# A nanobody against UPF0102 protein CME36_08435, mutation by mutation

The target was UPF0102 protein CME36_08435, from Hahellaceae.

Target sequence: MAHNAEIGTSYERMAADHLRRSGLQIIEHNFRSRSGEIDLICIDQTTIVFVEVKMRSSDSFGGPAAAVTGAKQAKIKRCASFYLTMKNLHRCNCRFDVVAILDAGENPRIEWIQNAF

Starting nanobody, numbered sequentially rather than by an antibody scheme: QVQLVESGGGLVQPGGSLRLSCAASRSLSTVLSVGWYRQAPGKERESVASHSFGRSPEYADSVKGRFTISRDNAKNTVYLQMNSLKPEDTAVYYCTTQYFTESEPSWGQGTQVTVSS

Co-folded model of the target and the binder:
């Protein structure tokens, strides 16, 4: 049915696996609110990490903040604020990361940018 | 759904010590909070100790300095060390957990602690 949703789930899975191998624990997938959605929410020690997963269509590596529009960043931040309030975590440290995946055939390349915005 | 099994309760003389254990059926590494509540006959259930993600442990005034909450994530076990026990500590003690993906805490069945000469 939703072809783009199935592809997005595959890239989300690759990102989650990469983050787990790097020592993060995934605590939420596809968290949604009226304000927006967050692809992955993770724990890095005592920090809550909000992750945007992005597929790149060309072989270019740039700043991930430049690849995530200001409007999208604002939606993610509003959604994150809602999550933190709902879980009574507003006093915890948090950060926003981007995982960019370039699908260059059978061996996709993954770039994890911490504190991306 | 998590299952919680408390143990370590029993009869103890005033001034004695007990260590309660709470075995969780899921990993504690993704837990939002753990805690201990107690309920004496005819009284409301009250919080005794709690430890939330990213915060220091918190205690009821009546047990501060005498009780210590801790956990061993490798064993998926939450502990309550109870020292200098008093007759007014007599109650059923309940372990609680809440995982990041849950909207409400889970509860154990409780273990009886009786402080009597």
């Amino acid at each position: 049915m939703a072809h783009n949703a199935e592809i997005g789930t595959s890239y989300e899975r690759m990102a989650a696996d990469h983050l787990r191998r790097s020592g993060l624990q995934i605590i939420e997938h596809n968290f949604r609110s009226r304000s927006g959605e967050i692809d992955l929410i993770c724990i890095d020690q005592t920090t809550i990490v909000f992750v945007e997963v992005k597929m790149r269509s060309s072989d270019s590596f740039g700043g991930p903040a430049a690849a995530v529009t200001g409007a999208k960043q604002a939606k993610i931040k509003r959604c994150a604020s809602f999550y933190l309030t709902m879980k009574n975590l507003h006093r915890c440290n948090c950060r926003f990361d981007v995982v960019a995946i370039l699908d260059a055939g059978e061996n996709p390349r993954i770039e994890w940018i911490q504190n991306a915005f | 759904q998590v299952q919680l099994v408390e143990s370590g309760g029993g009869l103890v003389q005033p001034g004695g010590s007990l260590r309660l254990s709470c075995a969780a059926s899921r990993s504690l590494s993704t837990v939002l909070s753990v805690g201990w509540y107690r309920q004496a006959p005819g009284k409301e259930r009250e919080s005794v100790a709690s430890h939330s993600f990213g915060r220091s442990p918190e205690y009821a005034d009546s047990v501060k300095g005498r009780f210590t909450i801790s956990r061993d994530n490798a064993k998926n076990t939450v502990y309550l060390q109870m020292n200098s026990l008093k007759p007014e500590d007599t109650a059923v003690y309940y372990c609680t957990t809440q995982y990041f993906t849950e909207s409400e805490p889970s509860w154990g069945q409780g273990t009886q602690v009786t402080v009597s000469s």

All structures and outcomes here are computed predictions, not laboratory measurements.

## 1. R55E

The binder's R55, in CDR2, became glutamate. The starting design had no reliable placement on the target, so the arginine's contacts were unknown.

Against the target, the variant was predicted to perform far better than the start, and it became the template for further mutations. E55 lay against target L89, R91 and C92 and hydrogen-bonded to the backbone of H90, R91 and C92. A carboxylate probably suited this loop because it can accept hydrogen bonds from backbone amides, whereas arginine would be repelled by target R91.

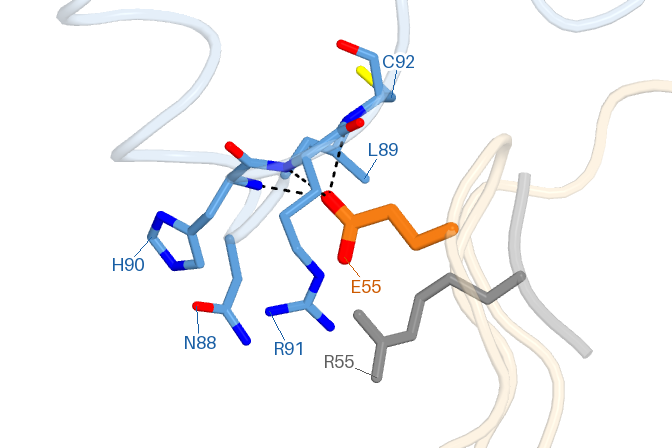
R55E beside target residues N88 to C92, with the old side chain gray, the new one orange and the target's residues blue. Throughout, dashed lines are the polar contacts of just the one model drawn; the text goes by what most predictions agree on, which may be fewer bonds.

## 2. L32D and F100V

In CDR1, L32 had rested on target K87 and L89. In CDR3, F100 had nestled among target I27, I43, I48 and L89, with a backbone hydrogen bond to K87.

Engineered into the template, these mutations greatly loosened predicted binding and were dropped. No dependable pose remained. A charge near a hydrophobic surface, a smaller side chain within it, or both may have been responsible.

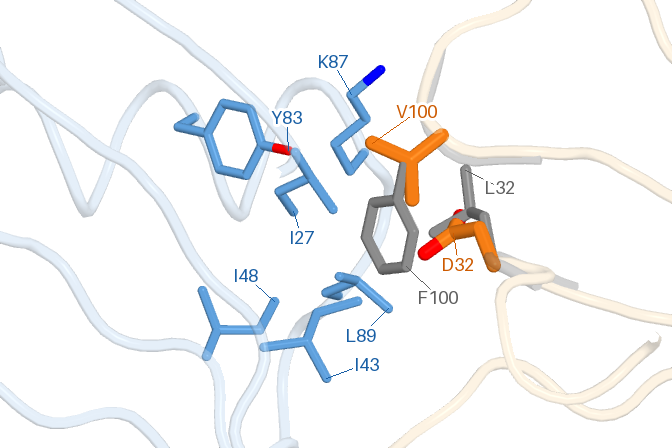
F100V and L32D on the template's pose, with target I27, I43, I48, K87 and L89.

## 3. S52R, F53S and F100L

In CDR2, S52 had grazed target L89, while F53 had covered target I43, T46, T47 and I48. F100 had shared I43 and I48 with it.

The prediction for this set was strongly affinity-reducing, so the template stood. The binder could not be placed reliably, plausibly because two aromatic rings had left one hydrophobic patch, although the bulky new arginine could also have interfered.

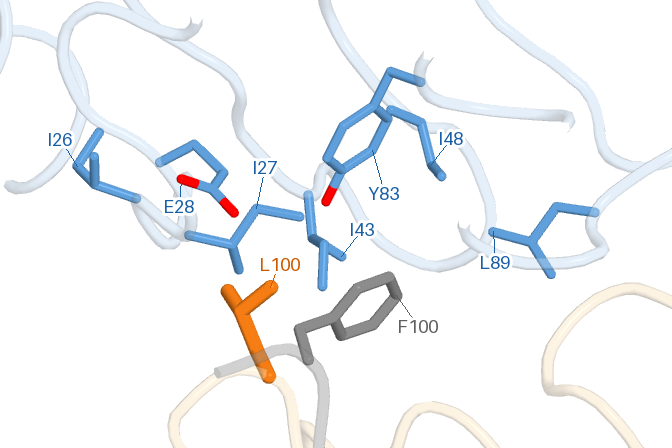
F100L on the template's pose, with target I27, I43, I48 and L89.

## 4. V34M and S56P

Neither V34 in CDR1 nor S56 in CDR2 had touched the target consistently.

Swapped into the template, the pair boosted predicted binding, and both were carried forward. P56 now leaned on target R91, while M34 made no lasting contact. The hydrogen bond to target Q25 passed from binder T30 to S29, and E55 lost its bond to the backbone of target C92. Proline may have stiffened CDR2 as well as adding contact, but its effect was not separated from methionine's.

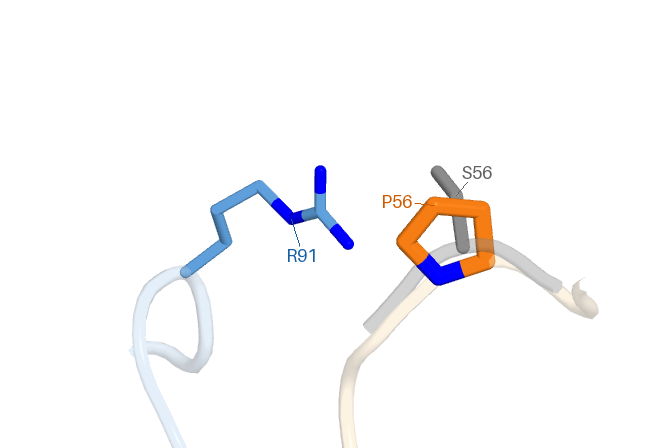
S56P beside target R91.

## 5. E55G, E58G and F100N

In this template, CDR2 residues E55 and E58 both formed salt bridges with target R91, and E55 also bonded to the backbone of H90 and R91. Binder F100 occupied the hydrophobic patch.

With these mutations, the complex was expected to be far less stable, and they were discarded. No clear pose emerged. Losing both acids and putting a polar amide against hydrophobic residues could each have contributed.

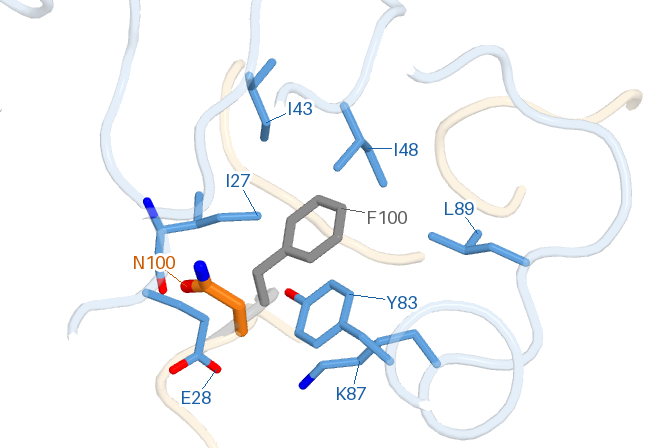
F100N on the template's pose, with target I27, I43, I48, K87 and L89.

## 6. L32I and F100L

Both mutations kept hydrophobic side chains where the binder had met target K87 and L89 and, through F100, the isoleucines I27, I43 and I48.

Compared with the template, predicted binding was far weaker, and neither was kept. The binder's position became uncertain, suggesting that shape or size mattered beyond hydrophobicity at one or both sites.

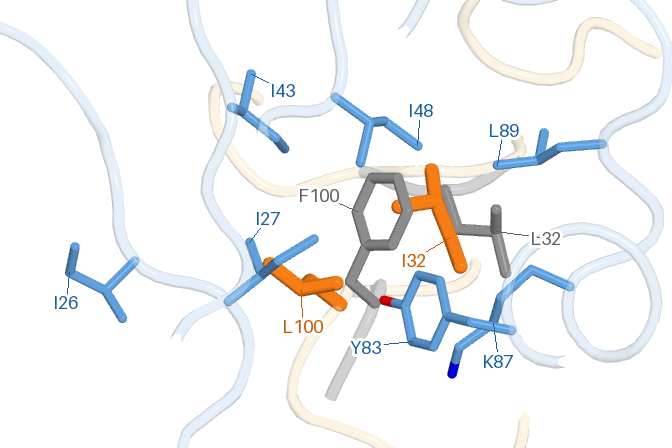
F100L and L32I on the template's pose, with target I27, I43, I48, K87 and L89.

## 7. G54W and E58Y

In CDR2, G54 had lightly brushed target T46, R91 and C92, and E58 had paired with R91.

This variant performed far worse than the template in the prediction and was set aside. It had no trustworthy pose. Tryptophan may have crowded the interface or distorted a turn that needed glycine, but the salt bridge was removed at the same time.

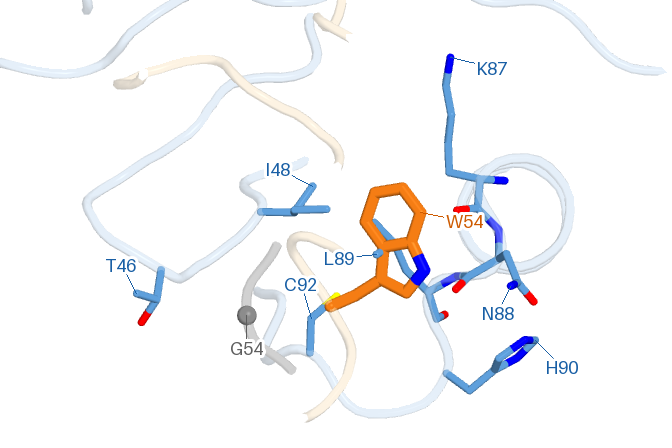
G54W on the template's pose, with target T46, I48, L89, H90 and C92.

## 8. E104S

The binder's E104, in CDR3, had made no regular contact with the target.

Introducing serine left predicted binding about the same, and the template was retained. S104 also stayed clear of the target, which probably explains why losing the charge mattered little.

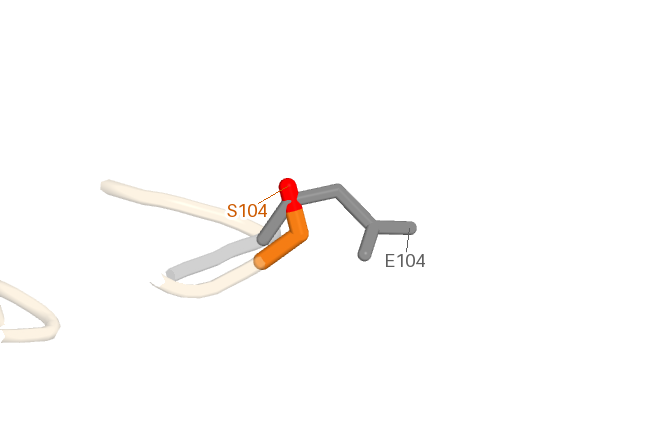
E104S, with no target residue near enough to draw.

## 9. L32I and E102R

Binder L32 had lain against target K87 and L89, while E102 in CDR3 had only skimmed K87.

The computed effect was sharply affinity-reducing, and the pair was rejected. No convincing placement survived. Arginine may have been repelled by target K87, or isoleucine, which branches closer to the backbone than leucine, may have fitted poorly.

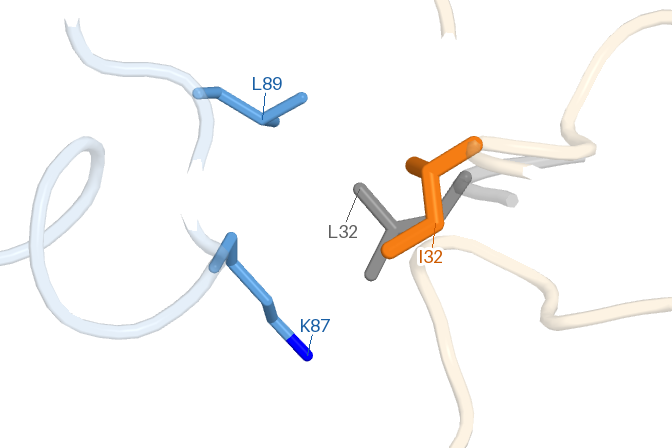
L32I beside target K87 and L89.

## 10. L32S and F100I

The binder's L32 and F100 had both contacted target K87 and L89, with F100 also reaching the isoleucine cluster.

Swapping in serine and isoleucine severely impaired modelled binding, so the template stayed. The pose was again unresolved. Serine offers little hydrophobic surface and isoleucine lacks a broad, flat ring, so either could have weakened the packing.

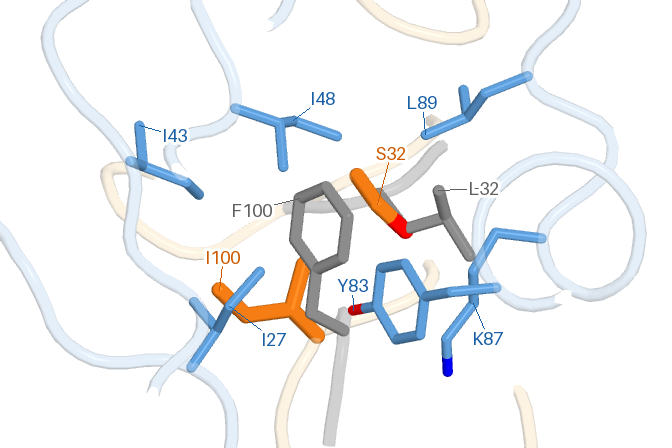
F100I and L32S on the template's pose, with target I27, I43, I48, K87 and L89.

## 11. S29L

In CDR1, S29 had hydrogen-bonded to target Q25.

With leucine there, the complex was expected to be about as stable as before, and the mutation was not adopted. L29 made only glancing contact with target Q25 and I43, and the salt bridge between binder E58 and target R91 disappeared. Neither that bridge nor the serine's hydrogen bond therefore seemed essential.

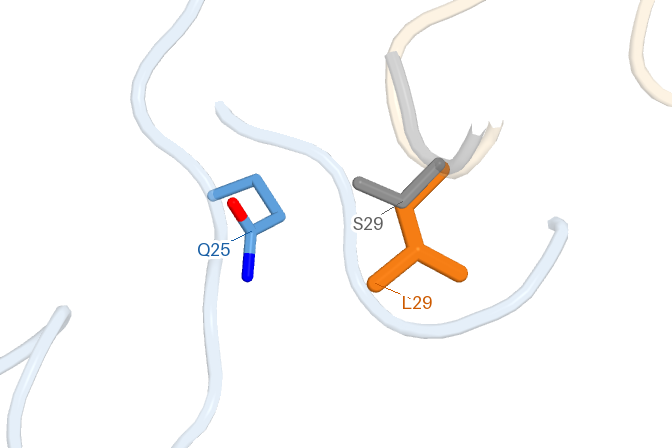
S29L beside target Q25.

## 12. E55R

This mutation restored the starting residue. Binder E55 had contacted target L89, bonded to the backbone of H90 and R91, and paired with R91's charge.

Relative to the template, predicted binding was far weaker, so glutamate stayed. R55 put a positive charge close to target R91. Binder F53 gained contact with target L89, but P56 and E58 lost their hold on R91, and S29 lost its bond to target Q25. This mirrored the first variant and pointed to charge repulsion and lost backbone bonds as likely causes.

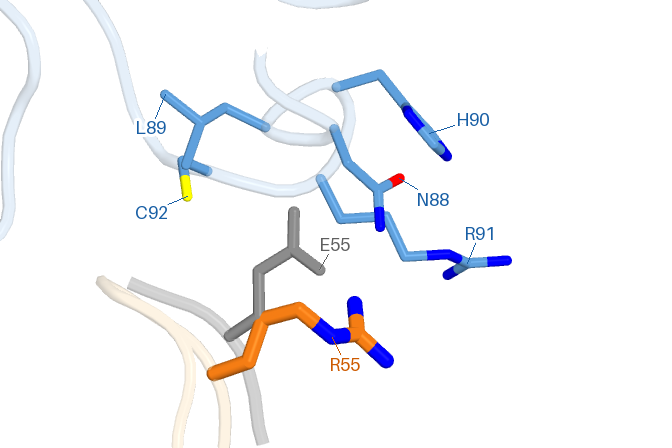
E55R beside target residues N88 to C92.

## 13. T30W, L32F and F100L

In CDR1, T30 had sat against target Q25 and I27, and L32 against target K87 and L89. Binder F100 had covered the hydrophobic patch.

The variant was predicted to fare far worse than the template and was abandoned. It found no settled pose. The new CDR1 rings may have been too bulky, or may simply have failed to compensate for the ring removed from CDR3.

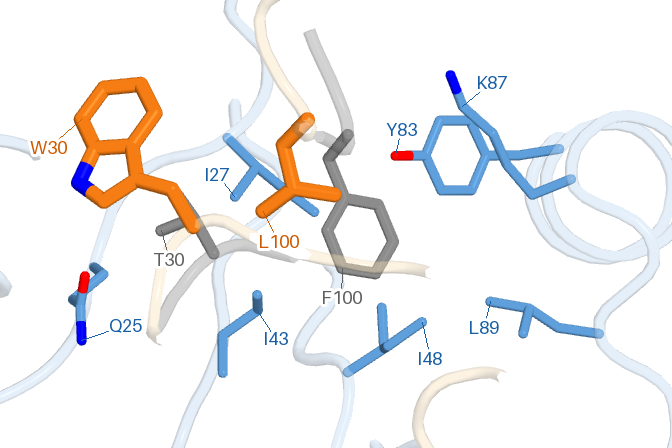
F100L and T30W on the template's pose, with target Q25, I27, I43, I48 and L89.

## 14. F53Y

This mutation added a hydroxyl to the CDR2 ring that had pressed against target I43, T46, T47 and I48.

Engineered into the template, it loosened predicted binding drastically and was not kept. Without a reliable pose, no new contacts could be read. The site probably lacked room for the hydroxyl, or a hydrogen-bond partner to offset the cost of burying it.

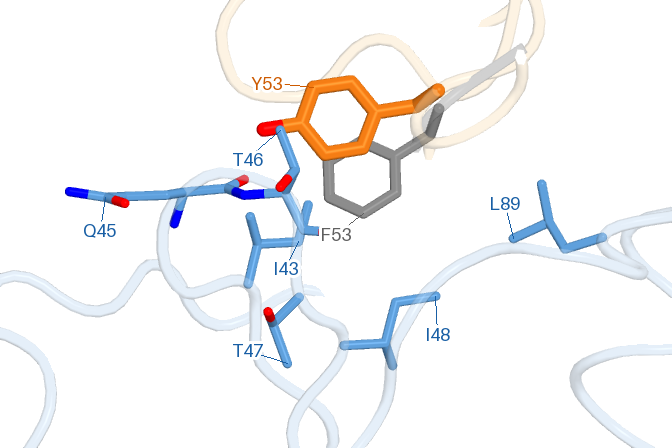
F53Y on the template's pose, with target I43, T46, T47 and I48.

## 15. F53W, E55S and F100Y

The binder's F53 and F100 had shared the patch around target I43 and I48, while E55 had held the target loop at H90 and R91.

The set was predicted to be strongly affinity-reducing and was discarded. The binder lost any well-defined placement. Larger, more polar rings may have fitted badly, and serine lacks glutamate's reach and charge, but these effects could not be separated.

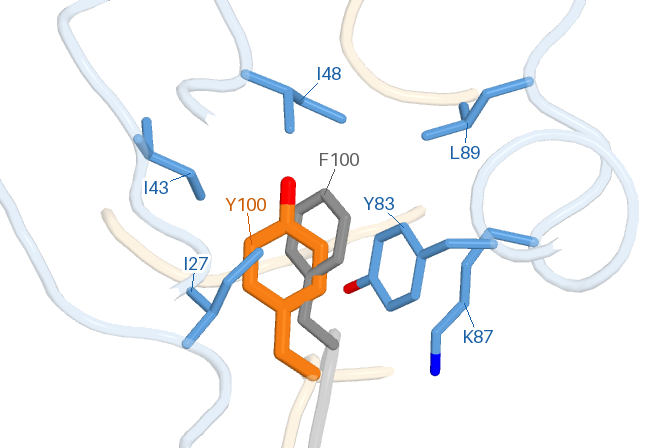
F100Y on the template's pose, with target I27, I43, I48, K87 and L89.

## 16. F53Y and E55I

Binder F53 had lain across target I43 and T46 to I48, and E55 had engaged target L89, H90 and R91.

Together, the changes heavily impaired predicted binding, leaving the template in place. No credible pose was found. F53Y had been enough to do this alone, so the cost of E55I was unknown, although isoleucine cannot make glutamate's side-chain hydrogen bonds.

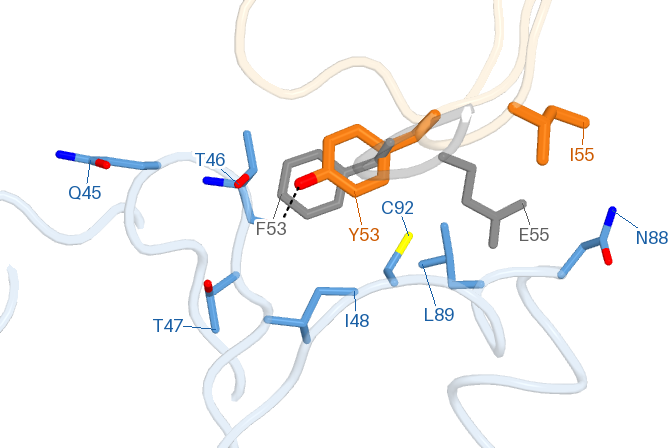
F53Y and E55I with target T46, T47, I48, L89 and C92.

## 17. S33L, E104S and P105K

S33 in CDR1, and E104 and P105 in CDR3, had all lacked persistent contact with the target.

Swapped into the template, the mutations boosted predicted binding and were kept. None of the new residues touched the target steadily, but binder T30 gained contact with target I43, and E55 with target C92. The binder's loops may have shifted, though the contacts did not reveal how. E104S alone had been neutral, which suggested a role for S33L, P105K or the combination.

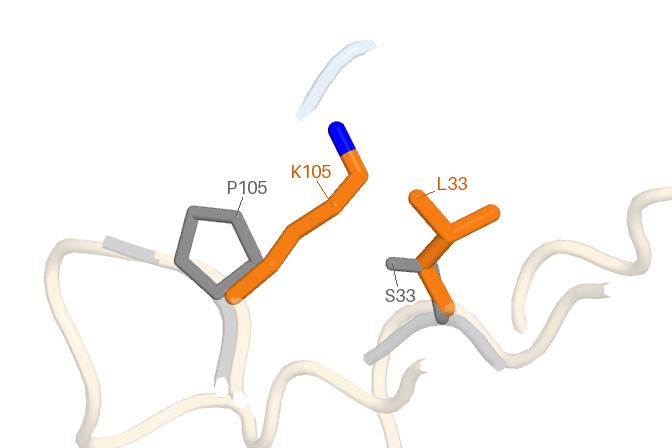
S33L and P105K, with no target residue near enough to draw.

## What the predictions favored

The best design was variant 17, carrying S33L, V34M, R55E, S56P, E104S and P105K. It was predicted to bind far better than the start, with moderate confidence in its modelled interface.

Final sequence: QVQLVESGGGLVQPGGSLRLSCAASRSLSTVLLMGWYRQAPGKERESVASHSFGEPPEYADSVKGRFTISRDNAKNTVYLQMNSLKPEDTAVYYCTTQYFTESSKSWGQGTQVTVSS

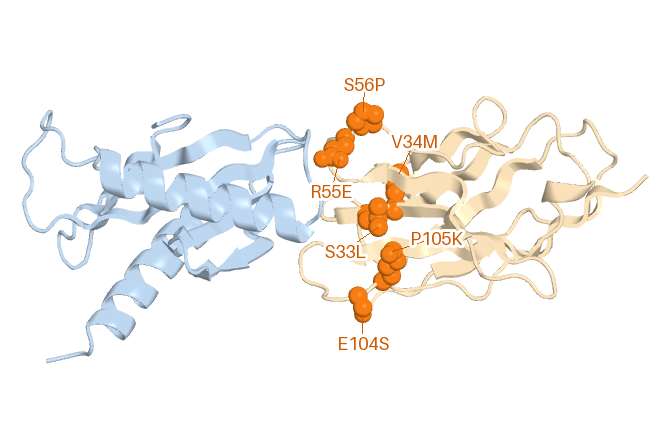
The final complex, with the target pale blue, the binder pale orange and side chains that differ from the start as orange spheres.

The predictions most clearly favored glutamate at binder position 55, bonding to the backbone of target H90 and R91, and phenylalanine at 53, against target I43, T46 and I48. Single mutations supported both. They also favored keeping the aromatic F100 on target I27, I43, I48 and L89, and the hydrophobic L32 on target K87 and L89. Every variant altering either fared far worse, although neither was mutated alone.

Around this core, binder T30 met target Q25 and I43, and P56 met target R91. Binder positions 29 and 104 tolerated the substitutions tried, and both later gains included mutations outside the contact surface.

The predictions argued against a positive charge at binder position 55 and even an added hydroxyl at 53. With less certainty, they also disfavored bulk at 54, arginine at 102, and smaller or more polar side chains on the target's hydrophobic patch.